# Designing a minibinder against a Bacillaceae acetyltransferase domain protein

A phenylalanine in a loop is the landmark of this site on the target, an acetyltransferase domain protein from Bacillaceae.

Target sequence: MEHVQIVRDIANANWTKMREIYESVGWVKHTEPIIQRVFQASHIVALAFCFGRLVGFGRALSDGVFNAAIYDVVVHRDYQGKGIGKAIMKDLLEQLDAISCIHLISTIGNEPFYIQSGFRKAKTAFARYRSMDLAQIYLEGGDGSEHSAGKGG

Starting binder, 92 residues: MSEEEKKKELIEQLKEAIQEAKADFEEVSGEAEEEDKEEFRKLIERMKKLLEKVQKSGKMSAKELFREMNELGKERVNLVSRINKKKAERKQ

Predicted structure:
Amino acid sequence: MEHVQIVRDIANANWTKMREIYESVGWVKHTEPIIQRVFQASHIVALAFCFGRLVGFGRALSDGVFNAAIYDVVVHRDYQGKGIGKAIMKDLLEQLDAISCIHLISTIGNEPFYIQSGFRKAKTAFARYRSMDLAQIYLEGGDGSEHSAGKGG
Amino acid sequence: MSEEEKKKELIEQLKEAIQEAKADFEEVSGEAEEEDKEEFRKLIERMKKLLEKVQKSGKMSAKELFREMNELGKERVNLVSRINKKKAERKQ
């Protein structure tokens, strides 16, 4: 039902509102200066408005030729389930139409959203996390317990 | 959802949009050009008149209210963009 206007220009960013949107979904590390920095560094942005109200956003980094990474597809908690995230993703993919490889790392539990957007799990994807806690959450392996070959040989 | 439930939801969203537009205006008014400020004031008045119209008249459909709110919302987005772009150019 909601009409969504997507704007591709950070001139429409409102850093305070964007912080509130991040906070509404539990992301508390994004201060206004940090949000400004990451969006200014992003070649592709999509800002989602309903009736003139900023309610969600997404961004991507790209070399403009071969590769892009999608980040921070976020919709305010009170506006979720209304197709806004799908509209943001559709717009980002339209902006990345000519790019050979578009990748992302899903948060836990959001995999169906990305599958519905045409993504599949990559067979040879690798990631490294500075945080041991994040590595435990998102990465396979890193525990050698099945290598307990010394238990009785 | 019934016609009346749709209109009630839209009316609440319009009330919220009006409050946010007022806050946007206060945030930008000290740096905005006078003609942009006047255009912003007129936009807020049009939003308020739409609210009055839908609350006092039973004749406006949810579809028409939705359309009017969308048009006003697009105007708000474009106006804020214009004001912020001019602000950025003055800092260069």

The binder's first and third helices flank that phenylalanine, F51, and also reach the target's G52, R53 and N-terminal region. All structures and outcomes here are predictions, not measurements. Each variant modifies the running best, initially the starting design, and is compared with it.

## 1. K6E + E27L

The binder with K6E + E27L is predicted to match the running best. Both positions are peripheral on helix 1: E6 only grazes target M1, and L27 gives up a faint touch on target N14.

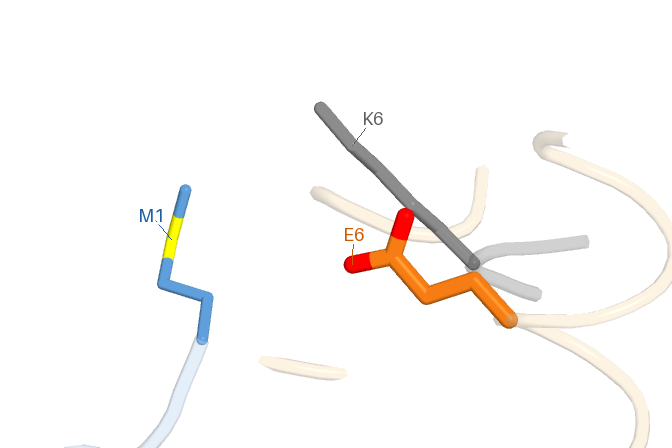
K6E beside target M1, with the old side chain gray, the new one orange and target residues blue. Dashes in these pictures mark polar contacts in a single prediction; a bond that most other predictions lack is treated as absent in the text.

## 2. E27Y + M69W

Modelling suggests that E27Y + M69W hurts binding badly. Y27 finds no lasting partner. On helix 3, W69 still meets target F51, but binder Q13 and E16 lose their packing against target F51 and R53, respectively. The bulky indole may crowd helix 1 away.

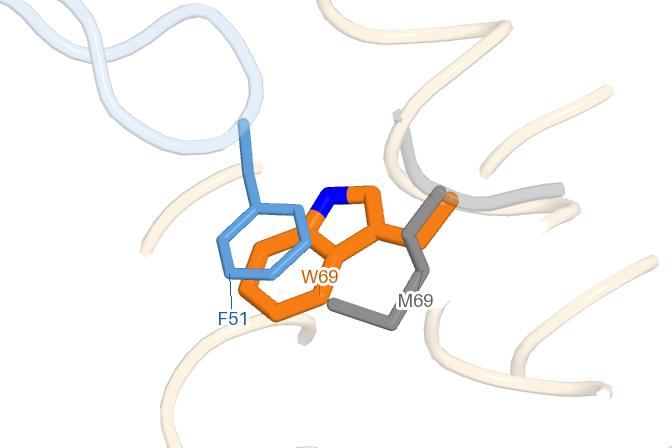
M69W with target F51.

## 3. E16S + R76S

E16S + R76S is predicted to be detrimental to binding. S16 loses the salt bridge to target R53, and S76 loses both packing and a backbone hydrogen bond at target G52. Serine is probably too short for either role.

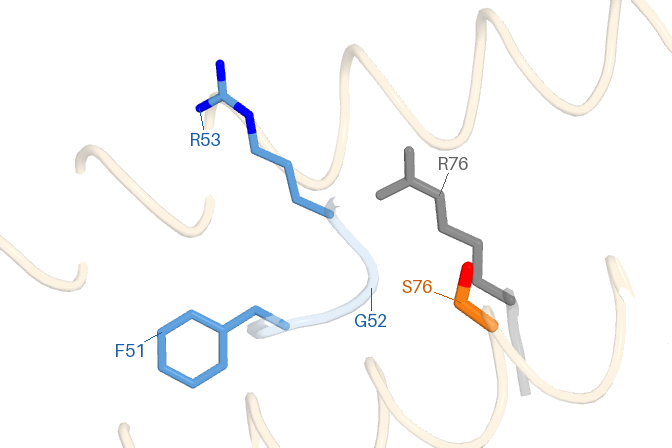
R76S with target F51, G52 and R53.

## 4. E20P + N70A

For E20P + N70A, the computed verdict is strongly unfavorable. P20 forfeits salt bridges to target K17 and R53, and proline may distort helix 1. A70 leaves target H3 and scarcely reaches F51. Either substitution could be responsible.

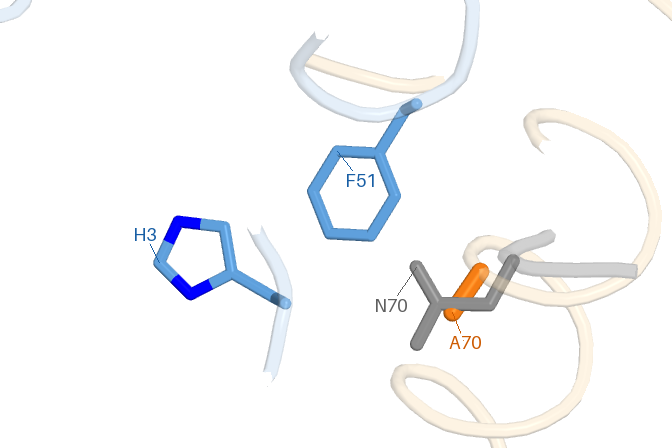
N70A with target H3 and F51.

## 5. D24S + V77N

With D24S + V77N, the modelled complex seems much more loosely bound. S24 loses only a marginal contact with target N14. Binder V77 nestles among target Q5, F49 and G52, whereas N77 hydrogen-bonds to Q5 and retains packing only with F49. A polar amide probably suits this partly hydrophobic patch poorly.

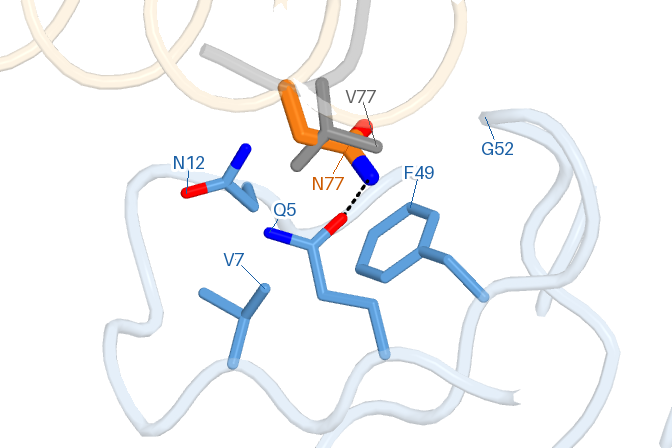
V77N with target Q5, V7, N12, F49 and G52.

## 6. A17H + R76M

The predicted interaction suffers with A17H + R76M. H17 adds target F51 to alanine's contact with R53, but M76 lets go of target G52. As with serine at 76, that vacancy may be the cost.

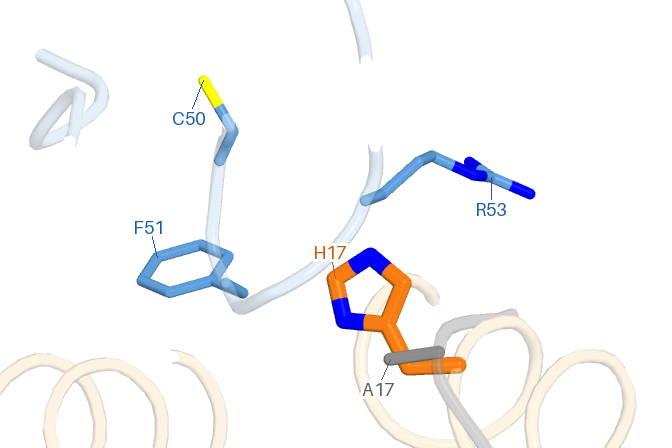
A17H with target C50, F51 and R53.

## 7. E20G + K74L

The binder with E20G + K74L is expected to underperform the running best. L74 settles against target Q5, but G20 abandons target K17 and R53, and binder E16 and A17 lose their packing against R53 too. Removing a side chain while making the helix more flexible plausibly outweighs the new contact.

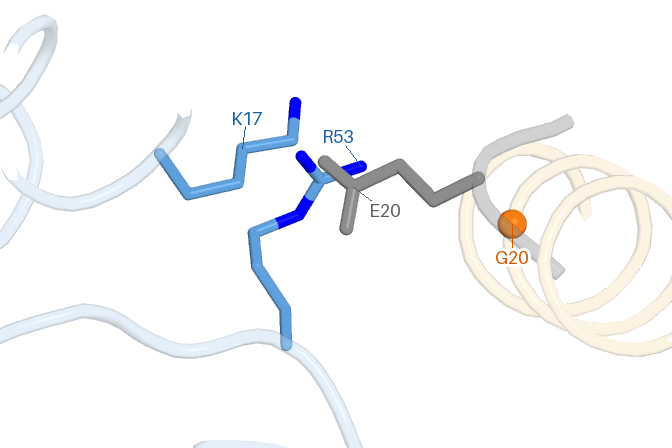
E20G with target K17 and R53.

## 8. A17Q + R76H

In the model, A17Q + R76H helps binding and becomes the running best. Q17 shifts from target R53 to F51, resting against it and hydrogen-bonding to its backbone. H76 loses arginine's hydrogen bond but, unlike serine or methionine, stays against target G52, perhaps because a flat ring fits well over glycine. Binder D24 gains a salt bridge to target K17, and E27 a hydrogen bond to target N14. Neither substitution can be credited alone.

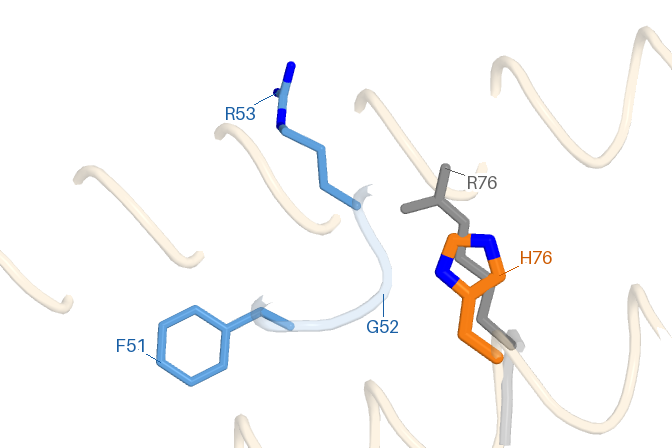
R76H with target F51, G52 and R53.

## 9. E20N + E27Q

E20N + E27Q is predicted to be neutral for binding. N20 trades a salt bridge for hydrogen bonds to target K17 and the G52 backbone, while staying against R53. Q27 keeps the bond to target N14. Binder D24 also loses its salt bridge, so charge pairing with target K17 appears replaceable.

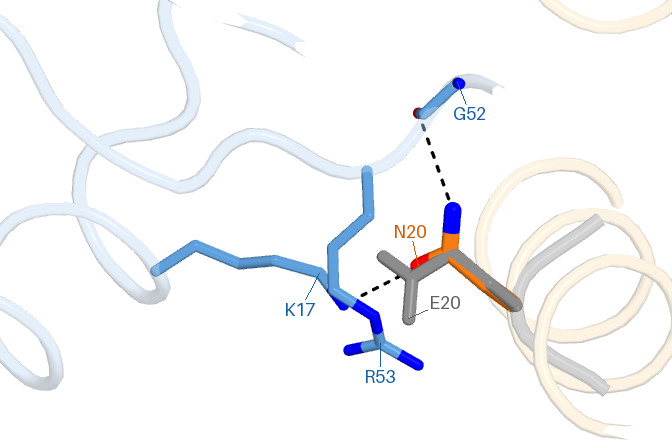
E20N with target K17, G52 and R53.

## 10. Q13A + E27Q

For Q13A + E27Q, the computed verdict is neutral. A13 still touches target F51, suggesting that a methyl group suffices there, and Q27 again hydrogen-bonds to target N14.

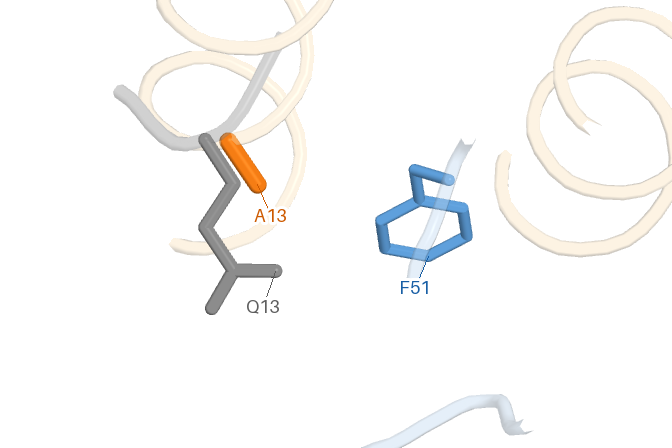
Q13A with target F51.

## 11. D24W + V77I

With D24W + V77I, the modelled complex seems more loosely bound. W24 gives up the salt bridge to target K17. I77 retains valine's partners, but binder E27, K74 and H76 lose hold of target N14, Q5 and G52, respectively. Extra bulk at either position may unsettle the fit.

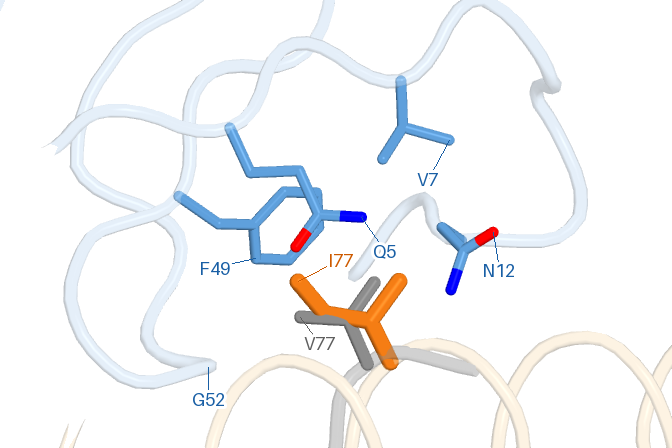
V77I with target Q5, V7, N12, F49 and G52.

## 12. K74Y + S81G

The predicted interaction benefits from K74Y + S81G, which becomes the running best. Y74 replaces lysine against target Q5, offering a broader surface. G81 sacrifices a hydrogen bond to target N12, while binder N84 gains packing against target A11. Removing serine's side chain may let helix 3 sit closer, though the two contributions cannot be separated.

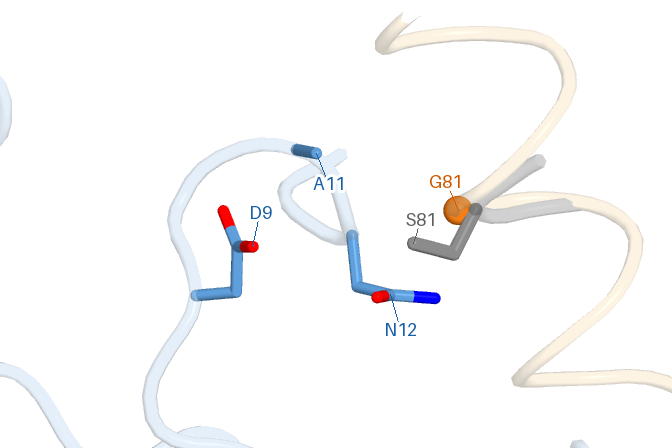
S81G with target D9, A11 and N12.

## 13. D24Q + M69Y

The binder with D24Q + M69Y is expected to fall far below the running best. The substitutions replace D24, which pairs with target K17, and M69, which lies against target F51. The model cannot place this binder reliably, so its contacts are unknown. Together with M69W, the result hints that position 69 lacks room for a large ring.

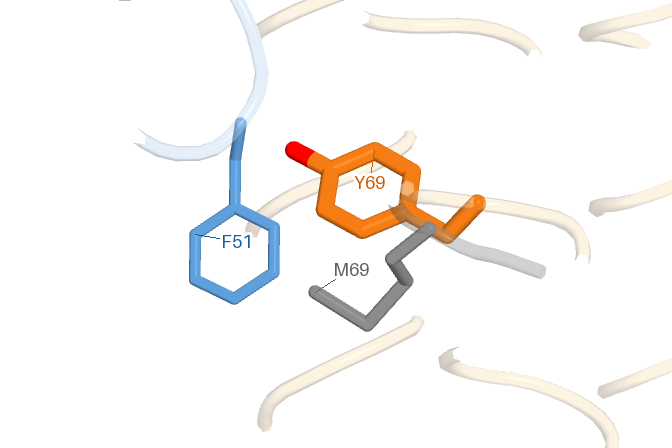
M69Y with target F51.

## 14. F66H + K87A

Modelling suggests that F66H + K87A neither helps nor hurts binding. H66 stays against target H3 and F51, exchanging contact with E2 for a hydrogen bond to the M1 backbone. Position 87 has no lasting target contact with either side chain.

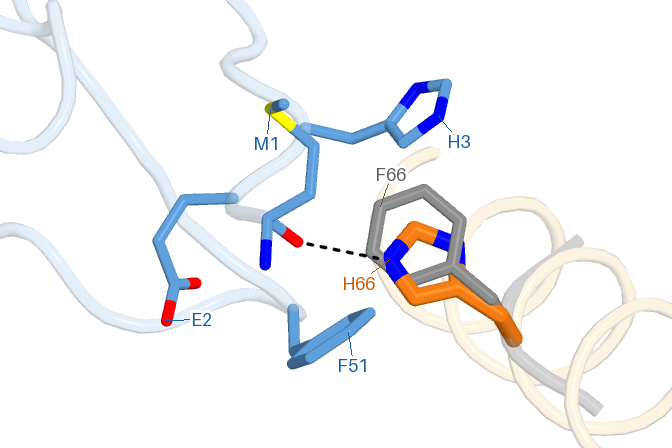
F66H with target M1, E2, H3 and F51.

## 15. E20N + E27Q

On the current running best, E20N + E27Q is again predicted to be neutral. N20 hydrogen-bonds to target K17 and G52, and Q27 to target N14, apparently offsetting the lost salt bridges to K17.

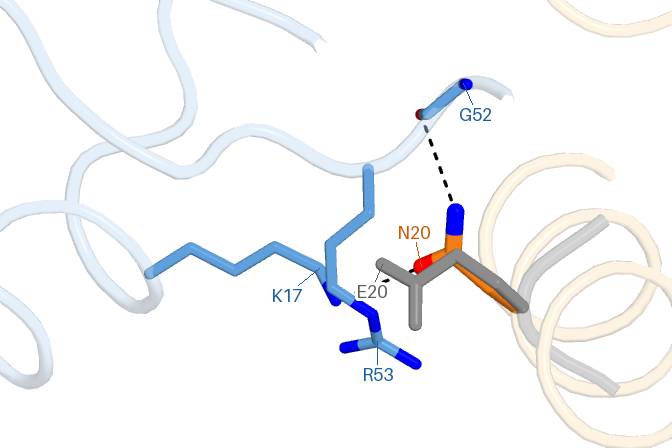
E20N with target K17, G52 and R53.

## The final design and what the target wants

The overall best carries A17Q + R76H + K74Y + S81G. It is predicted to bind far better than the starting design, with a confidently modelled interface.

Final sequence: MSEEEKKKELIEQLKEQIQEAKADFEEVSGEAEEEDKEEFRKLIERMKKLLEKVQKSGKMSAKELFREMNELGYEHVNLVGRINKKKAERKQ

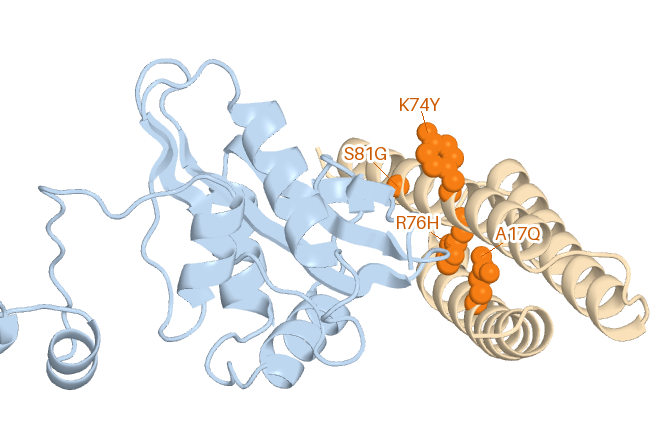
The final complex, with the target pale blue, the binder pale orange and side chains that differ from the start as orange spheres.

The predictions favor enclosing target F51 with binder L10, Q13, Q17, F66, M69 and N70. Position 13 tolerates alanine and 66 histidine, while 69 fares best as flexible methionine. Along helix 3, they favor a ring at 76 against target G52, compact hydrophobic valine at 77 against Q5 and F49, and tyrosine at 74 together with glycine at 81. Binder N84 and K85 extend the interface to target A11 and D9. On helix 1, position 20 needs a polar side chain, such as glutamate or asparagine, that reaches target K17 and R53, and 27 can be glutamate or glutamine facing target N14.

The predictions argue against large aromatics at 69, proline or glycine at 20, serine or methionine at 76, and asparagine or isoleucine at 77. Every variant replacing D24 also fares worse, though each changes 69 or 77 too. Because all substitutions come in pairs, these preferences remain inferences.